A tryptophan on an exposed strand was the most distinctive residue of this site on a single-stranded DNA-binding protein from Streptomycetaceae. The site combined strands bearing hydrophobic and polar side chains with a loop carrying a proline and several charges. The binder was a nanobody, and both chains are numbered sequentially, with no antibody scheme. All structures and binding outcomes here were computed, and none was measured.

Target sequence: MDNKPIDVARLGAIRCVIAPEPRLTPEGETRRDREGNPLWITGLSVRQAEGRRTDVVHVVTSGQPQGLTEGSEVRVTNLWANDWAVDGRTGTTYRADAITPVSGGASASTTPAAGPRGKSAGGDA

Starting nanobody: QLQLVESGGGLVQAGGSMRLSCAASRNFRFYSMGWHRQAPGKQRELVAKIEAGRTDYADSVKGRFTISRDNTKNTVYLQMNSLKVEDTAVYYCAALDDPGDPPYWGQGTQVTVSS

Modelled complex:
Amino acid sequence: MDNKPIDVARLGAIRCVIAPEPRLTPEGETRRDREGNPLWITGLSVRQAEGRRTDVVHVVTSGQPQGLTEGSEVRVTNLWANDWAVDGRTGTTYRADAITPVSGGASASTTPAAGPRGKSAGGDA
Amino acid sequence: QLQLVESGGGLVQAGGSMRLSCAASRNFRFYSMGWHRQAPGKQRELVAKIEAGRTDYADSVKGRFTISRDNTKNTVYLQMNSLKVEDTAVYYCAALDDPGDPPYWGQGTQVTVSS
């Protein structure tokens, strides 16, 4: 079994250290999942819960993670590790369903739920 | 297309030092980058690799060779110290993105260590 789910709730803080980019072949073409969705890759720092060591991992998603900047703390949904060995080389690839910023809550100030803007013009709701 | 260009090879006396460079045509910060070598009559072997800040070395070069990278220049380096005649080989830069794909190789640079 080479694919292993990672329990992210047991990790320390996860931060974006390399902003998302399209995952490309050496020929420069966008890699895609089985459903044709473009793959993106992001560099994350991960602190292990029982240690003080921080590891950097490259995490693949189907689609572009939104709202990430270098330094942002992030939340990772359904993180998987896939160990591989090919021609005497070994390594681990990582994938996730989503990578999202740990919200500062600022987005709510611009929503219609804050609709005070349209309401303030009309004074109605 | 990703292009890898090695430089820095040449002739050096045993005990000397040499630094190899591998320039990539676009950023490689998500690639596993490595140096391999092939001596005459021998199989190509991994010398050093770097991925996400982790480095690994062949036992024969530990303590003498150092792999490093400069992401701003899209360049990987191999610093080779205390060179021995058995280090004589063609050195290849390699990039690996997907385990299902073969590595992408540069053209190679000759390193010759004379006694």
């Amino acid at each position: 079994m080479d694919n292993k789910p990672i329990d992210v709730a047991r990790l320390g803080a996860i931060r974006c250290v390399i902003a998302p980019e399209p995952r490309l072949t050496p020929e420069g073409e966008t890699r895609r999942d089985r459903e044709g969705n473009p793959l993106w890759i992001t560099g994350l720092s991960v602190r292990q819960a029982e240690g003080r060591r921080t590891d950097v991992v490259h995490v693949v998603t189907s689609g572009q993670p939104q709202g990430l900047t270098e330094g942002s703390e992030v939340r990772v949904t359904n993180l998987w590790a896939n160990d591989w060995a090919v021609d005497g080389r070994t390594g681990t690839t990582y994938r996730a369903d989503a990578i999202t910023p740990v919200s500062g809550g600022a987005s709510a100030s611009t929503t219609p739920a804050a609709g005070p803007r349209g309401k303030s013009a009309g004074g109605d709701a | 297309q990703l292009q890898l260009v090695e430089s820095g090879g040449g002739l050096v006396q045993a005990g000397g030092s040499m630094r190899l460079s591998c320039a990539a045509s676009r950023n490689f910060r998500f690639y596993s980058m490595g140096w391999h070598r092939q001596a005459p009559g021998k199989q190509r072997e991994l010398v050093a690799k770097i991925e996400a800040g982790r480095t690994d070395y062949a036992d024969s070069v530990k303590g003498r060779f150092t792999i490093s990278r400069d992401n701003t220049k899209n360049t990987v380096y191999l610093q080779m110290n205390s060179l021995k005649v058995e280090d004589t080989a063609v050195y290849y830069c390699a990039a690996l993105d997907d385990p299902g794909d073969p590595p992408y190789w540069g053209q190679g640079t000759q390193v010759t260590v004379s006694s």

In the starting model, the nanobody's CDR1 lay against target I18, E21 and the nearby strands, and CDR2 reached target V56 and H58. CDR3 met target W84 and the arginines R23, R31 and R89, while binder L2, R26 and Y104 gathered around target P26. This was the first working design, and each candidate was judged against the working design of its time.

The first candidate, F30H in CDR1, came out far behind in the prediction. Binder F30 had rested against target I18, E21, I41, T42 and H58, and with histidine there the nanobody could not be placed reliably. A smaller, more polar ring probably suited this largely nonpolar patch poorly.

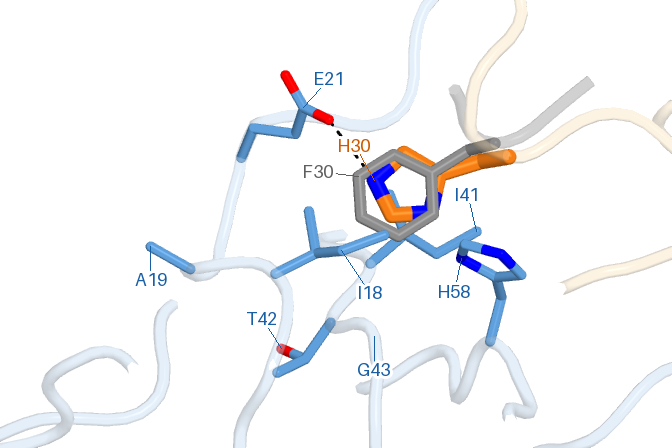
F30H is shown beside target I18, E21, I41, T42 and H58, with the old side chain gray, the new one orange and target residues blue. Throughout, dashed lines are the polar contacts of just the one model drawn; only those that persist from model to model count as bonds in the text.

R29G, one position earlier, made the nanobody much less likely to bind, by the model. The arginine had laid its side chain on target I18 and formed a salt bridge with target E21. Glycine could do neither and may also have loosened CDR1, though the modelled complex was too uncertain to show which mattered.

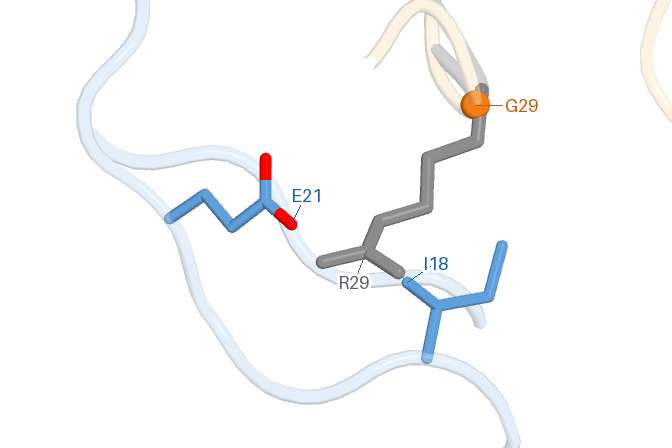
R29G is shown with target I18 and E21.

Y31S in CDR1, combined with L96E and G100P in CDR3, was far inferior by the score. Binder Y31 had only grazed target L24, T25 and P26, binder L96 had leaned on target W84, and G100 had no lasting partner. No dependable binding mode emerged, so the loss could not be assigned to any one substitution.

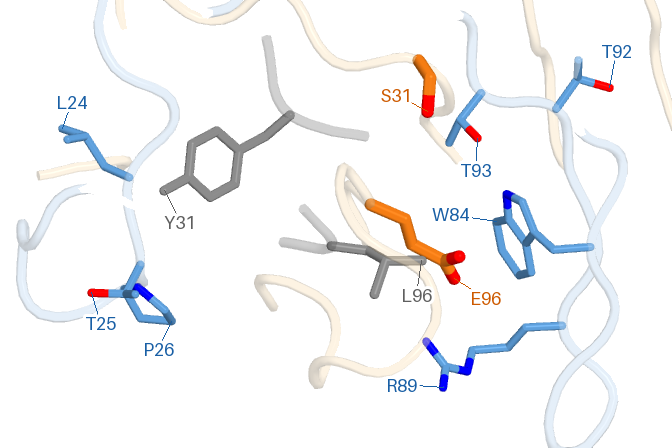
L96E and Y31S appear with target L24, T25, P26, W84 and R89.

The next candidate joined R29L to the CDR3 substitutions D98E and P103H, and was predicted to be very harmful. Leucine could not keep the salt bridge to target E21. Glutamate lengthened the acid that had paired with target R31, and histidine replaced a proline lying against target R89. Any of these could have contributed, as the model found no clear placement.

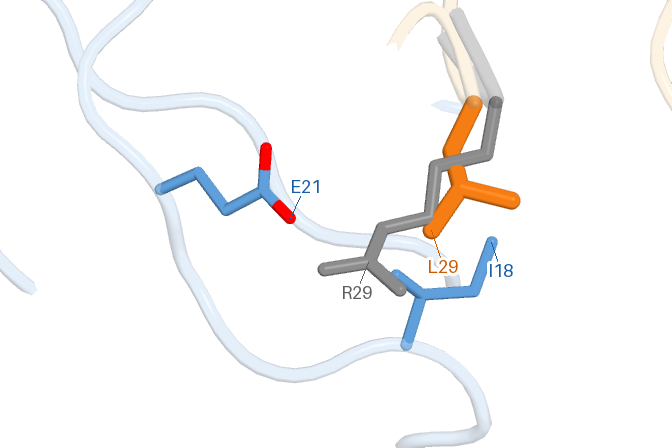
R29L is shown near target I18 and E21, with the variant laid onto the earlier design's pose.

A52G in CDR2, with D97Q and P99Y in CDR3, came out behind in the prediction. Binder A52 had touched target V56 and H58, D97 had formed salt bridges with target R23 and R31, and P99 had sat against target W84 and T93. The candidate gave up a methyl group, a charge and a backbone constraint together, and its position on the target was left unresolved.

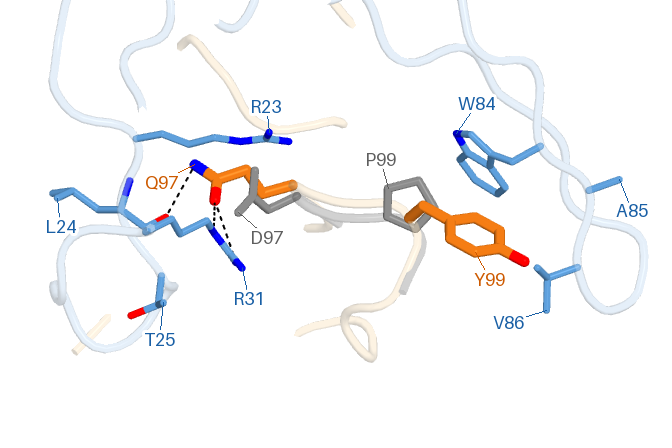
P99Y and D97Q appear with target R23, R31, W84 and V86.

On its own, D97L was predicted to be harmless, though no improvement, and was not kept. Leucine preserved the backbone hydrogen bond to target R23 but lost the salt bridges to target R23 and R31. Neighbouring binder D98 picked up a salt bridge with R23, which may have made up the difference.

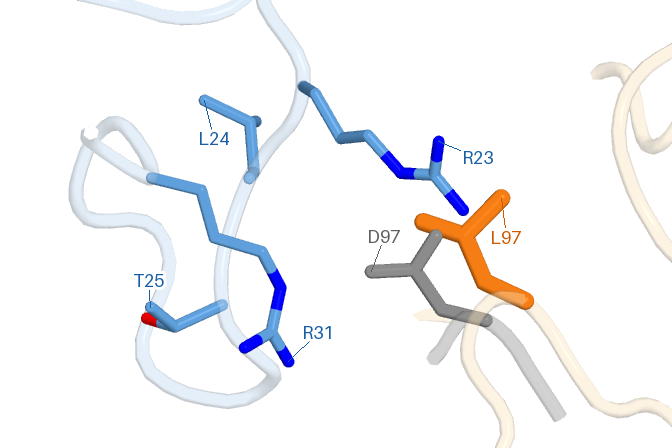
D97L is shown against target R23, L24, T25 and R31.

D98W also finished about level by the score, leaving the starting sequence as the working design. The aspartate's salt bridge with target R31 gave way to tryptophan packing against target R23, R31 and L39. A broad aromatic ring can lie well along arginine side chains, and here that seemed a roughly even exchange for the charge pair.

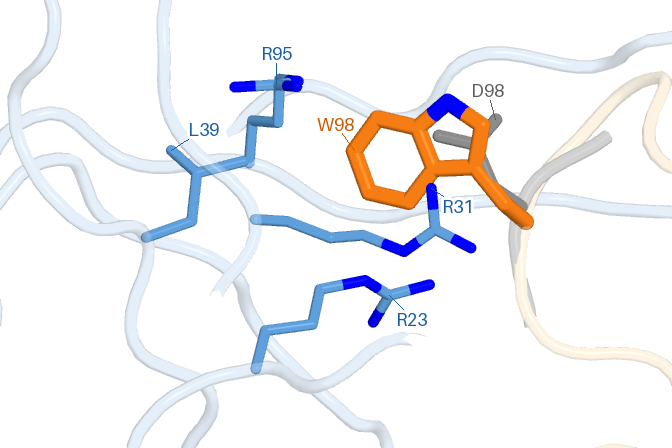
D98W is shown among target R23, R31, L39 and R95.

A candidate carrying L96E, D97L and G100P came out far ahead in the prediction and became the working design. Binder E96 traded contact with target W84 for a salt bridge with target R89, and L97 left the arginines to rest on target P26. Where glycine had made no stable contact, P100 covered target W84 and V86 and hydrogen-bonded through its backbone to R89. Elsewhere, binder F30 gained a backbone hydrogen bond to target H58, and binder D98 a salt bridge with target R23. Binder A52 lost its contact with H58, and binder D101 its salt bridge with target R31.

Proline plausibly took over the tryptophan as glutamate engaged the arginine. Yet L96E and G100P had fared badly alongside Y31S, with D97 still present, so the benefit apparently depended on keeping Y31, adding L97, or both.

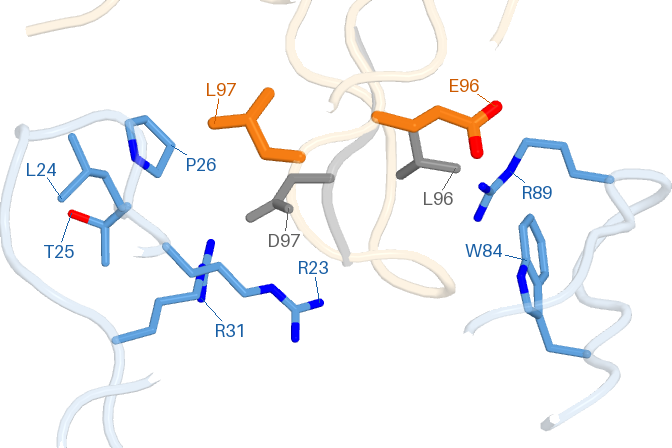
D97L and L96E appear with target R23, P26, R31, W84 and R89.

F28I in CDR1 was superior by the score and was carried forward with the three CDR3 substitutions. Neither phenylalanine nor isoleucine held a consistent contact with the target, although binder R26 now packed against target P26. The contacts at position 28 did not explain the gain, which may have come from a change in how CDR1 settled.

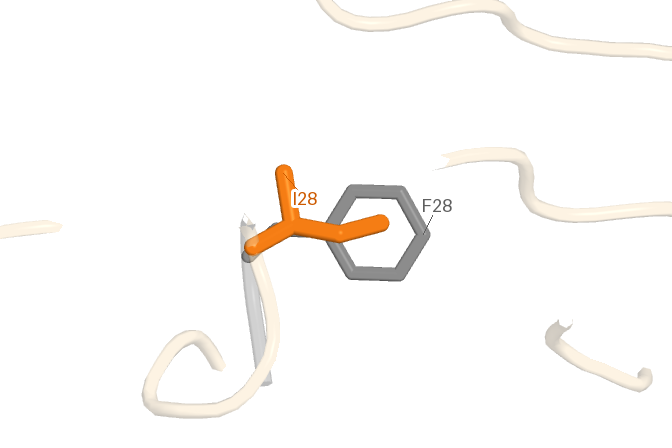
F28I is shown with no target residue close enough to be drawn.

Against this new working design, F30Y with P99A and D101S was expected to hurt badly. Tyrosine added a hydroxyl to a ring that by now also touched target G43. Alanine replaced the proline lying on target W84, and serine replaced an aspartate whose backbone had bonded to target R89. Crowding at position 30 was one possible cause, but there was no trustworthy structure to confirm it.

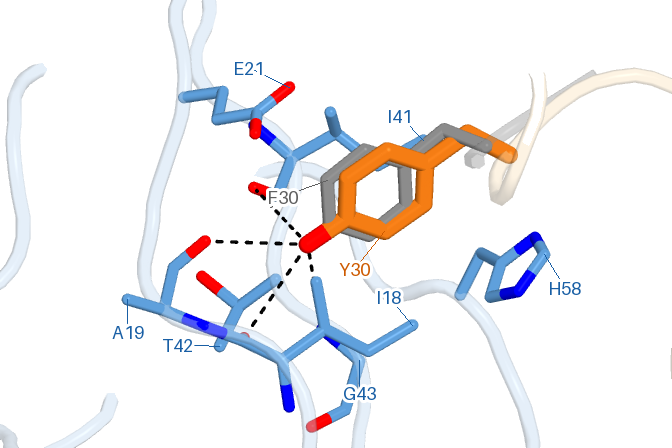
F30Y is shown with target I18, E21, I41, T42, G43 and H58.

The CDR1 substitutions R26E, R29Y and F30L together left the nanobody far less likely to bind, by the model, and without a settled orientation. Binder R26 had hydrogen-bonded to the backbone of target T25 and P26, a donor role that a glutamate side chain could not fill. Tyrosine removed the charge facing target E21, and leucine replaced the flat ring on the patch around target I41. Their separate effects remained unknown.

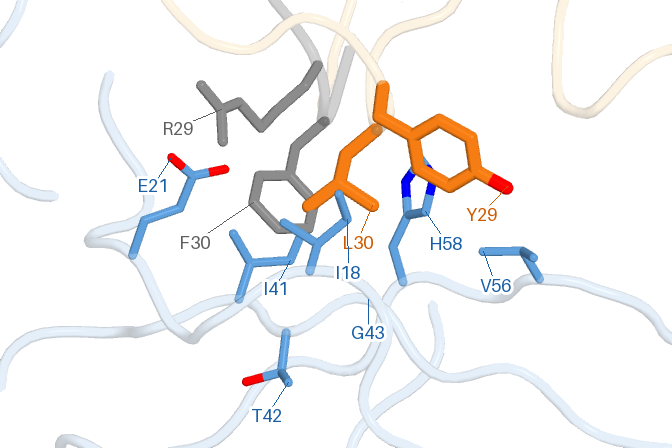
F30L and R29Y appear with target I18, E21, I41 and H58.

In CDR3, P100T, D101M and P102L were far inferior by the score. Binder P100 had covered target W84 and V86, the backbones of P100 and D101 had bonded to target R89, and P102 had just brushed that arginine. Removing both prolines may have freed a loop that needed to hold its shape, although the new contacts could not be read reliably.

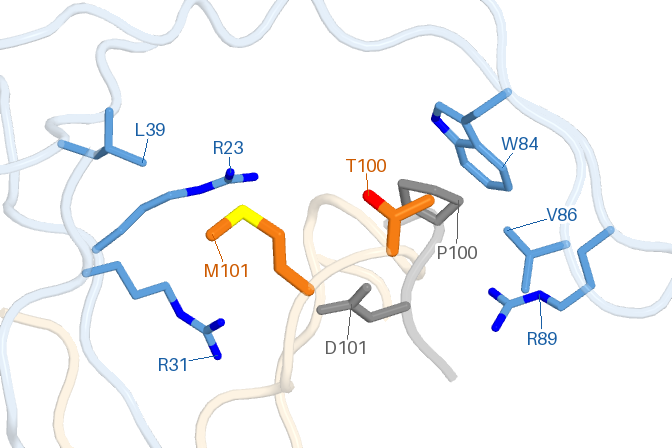
P100T and D101M are shown with target R31, W84, V86 and R89.

The combination of A52W, D98P and P100L was predicted to be severely harmful and yielded no convincing complex. Tryptophan brought great bulk to where alanine had fitted against target V56 and H58. Proline removed the acid paired with target R23 and R31, while leucine replaced the rigid ring on target W84 and V86. Each was a plausible liability.

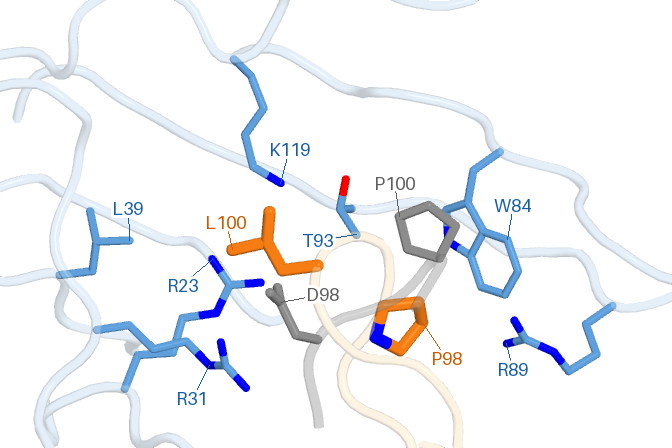
P100L and D98P appear near target R23, R31, W84 and R89, with the variant laid onto the earlier design's pose.

F30Y returned with D98E and D101W, and this candidate fell far behind in the prediction. It altered the ring beside target H58, extended the acid serving target R23 and R31, and put a large side chain where the backbone met target R89. Again the nanobody could not be placed with confidence. Two such results cast suspicion on tyrosine at position 30, but neither tested it alone.

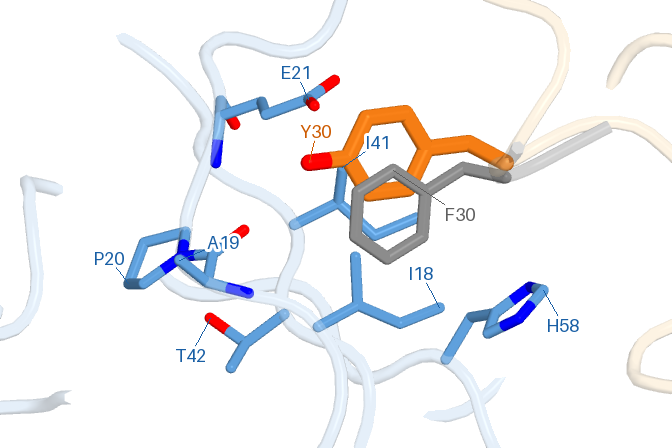
F30Y is shown near target I18, E21, I41 and H58, with the variant superimposed on the earlier design's pose.

R26N and F30V, together with R54H in CDR2, were expected to hurt greatly. Binder R54 had made only glancing contact with target D55, so the CDR1 changes seemed likelier causes. Asparagine had less reach toward the backbone of target T25 and P26, and valine could cover little of the phenylalanine's patch. The model offered no firm arrangement against which to check this.

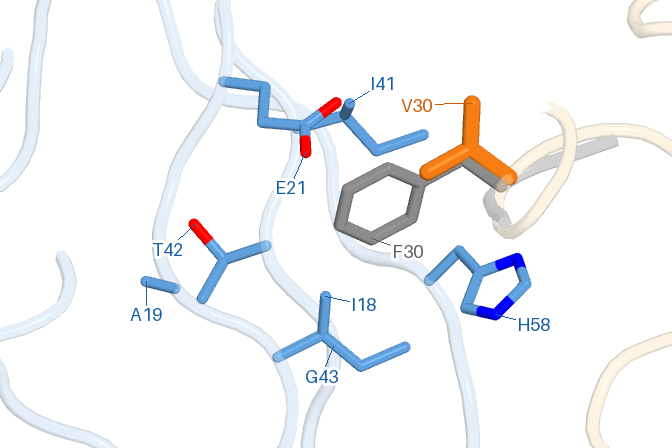
F30V is shown near target I18, I41, G43 and H58, with the variant laid onto the earlier design's pose.

The single substitution E96Q was far inferior by the score. Glutamine touched target W84 and still hydrogen-bonded to target R89, but the salt bridge was gone. Binder P100 came off target W84 and V86, binder F30 lost its backbone bond to target H58, and binder D101 paired with target R31 again. Since the two side chains are nearly the same size, the charge probably helped hold this version of CDR3 in place.

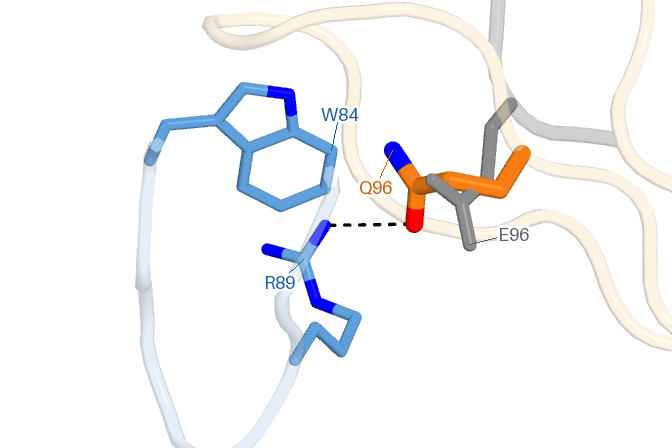
E96Q is shown with target W84 and R89.

With P99L, D101Q and P102D, the nanobody was much less likely to bind, by the model. Locally little changed: L99 still lay on target W84, Q101 kept the backbone bond to target R89, and D102 lost only a faint contact with it. Farther away, binder L97 gained contact with target R31, binder R26 stopped packing against target P26, and binder F30 lost both target G43 and its backbone bond to H58. The local contacts did not explain so large a drop, which may have reflected a shift across the interface.

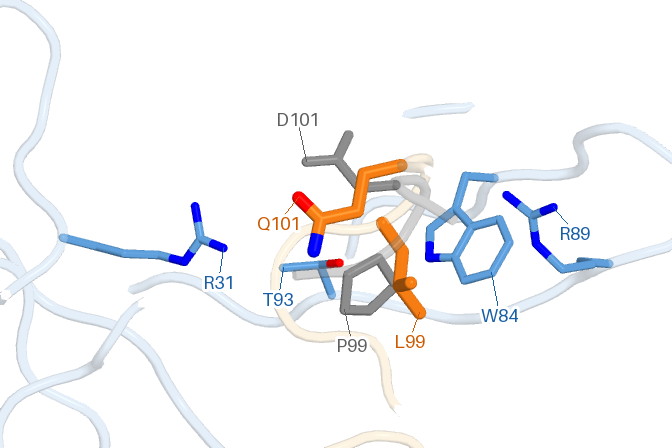
P99L and D101Q appear with target R31, W84, R89 and T93.

P100V alone came out far behind in the prediction. Valine merely skimmed target R31, giving up the proline's packing on target W84 and V86 and its backbone bond to R89. Binder D101 moved onto target P26 and R31, while binder L2 and R26 lost their packing on P26 and L2 also lost its backbone bond there. Valine is similarly sized and nonpolar, so proline's ring and backbone restraint were probably what mattered.

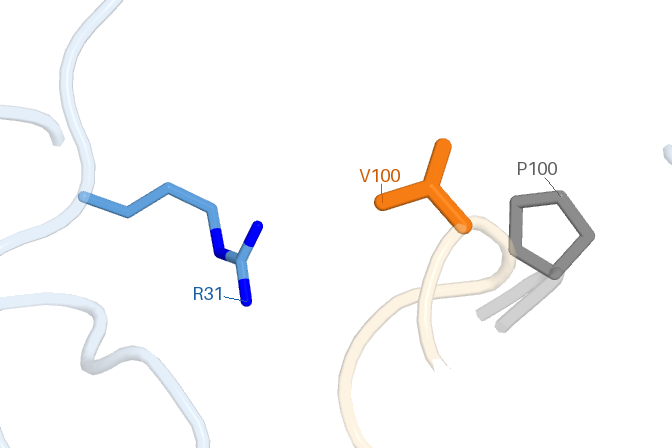
P100V is shown near target R31, with the old binder laid onto the new pose.

The best design overall carried F28I, L96E, D97L and G100P. It stood far ahead of the starting nanobody in the prediction, with a confidently modelled interface.

Final nanobody: QLQLVESGGGLVQAGGSMRLSCAASRNIRFYSMGWHRQAPGKQRELVAKIEAGRTDYADSVKGRFTISRDNTKNTVYLQMNSLKVEDTAVYYCAAELDPPDPPYWGQGTQVTVSS

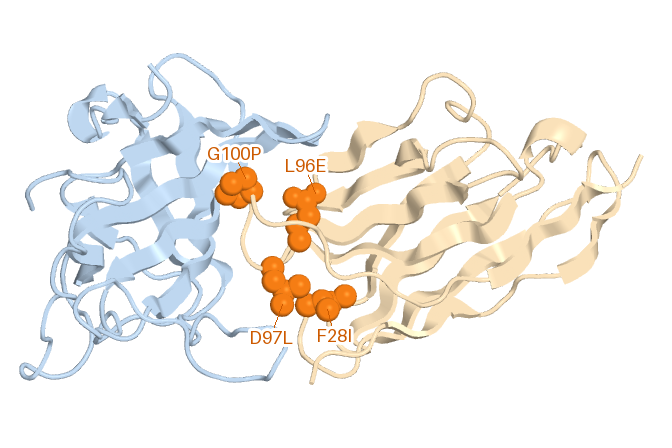
The whole final complex is shown with the target pale blue, the binder pale orange and the side chains that differ from the start as orange spheres.

In CDR1, the predictions favored phenylalanine at binder position 30, on the patch around target I18, I41 and H58, and arginine at 29, pairing with target E21. Isoleucine was preferred to phenylalanine at 28, apparently indirectly. Binder L2, R26, L97 and Y104 surrounded target P26, and a small alanine at 52 fitted against target V56 and H58, though most of these were never tested alone.

In CDR3, the predictions favored a negative charge at 96 for target R89 together with proline at 100 for target W84 and V86, in a design that also had Y31 and L97. Aspartate at 98 served target R23 and R31, and proline at 99 added contact with W84. Positions 97 and 98 each tolerated a hydrophobic replacement in the starting design. The clearest things to avoid, by the model, were histidine at 30, glycine at 29, glutamine in place of E96 and valine in place of P100, and every combination that replaced R29, F30, P99 or P100 also came out behind.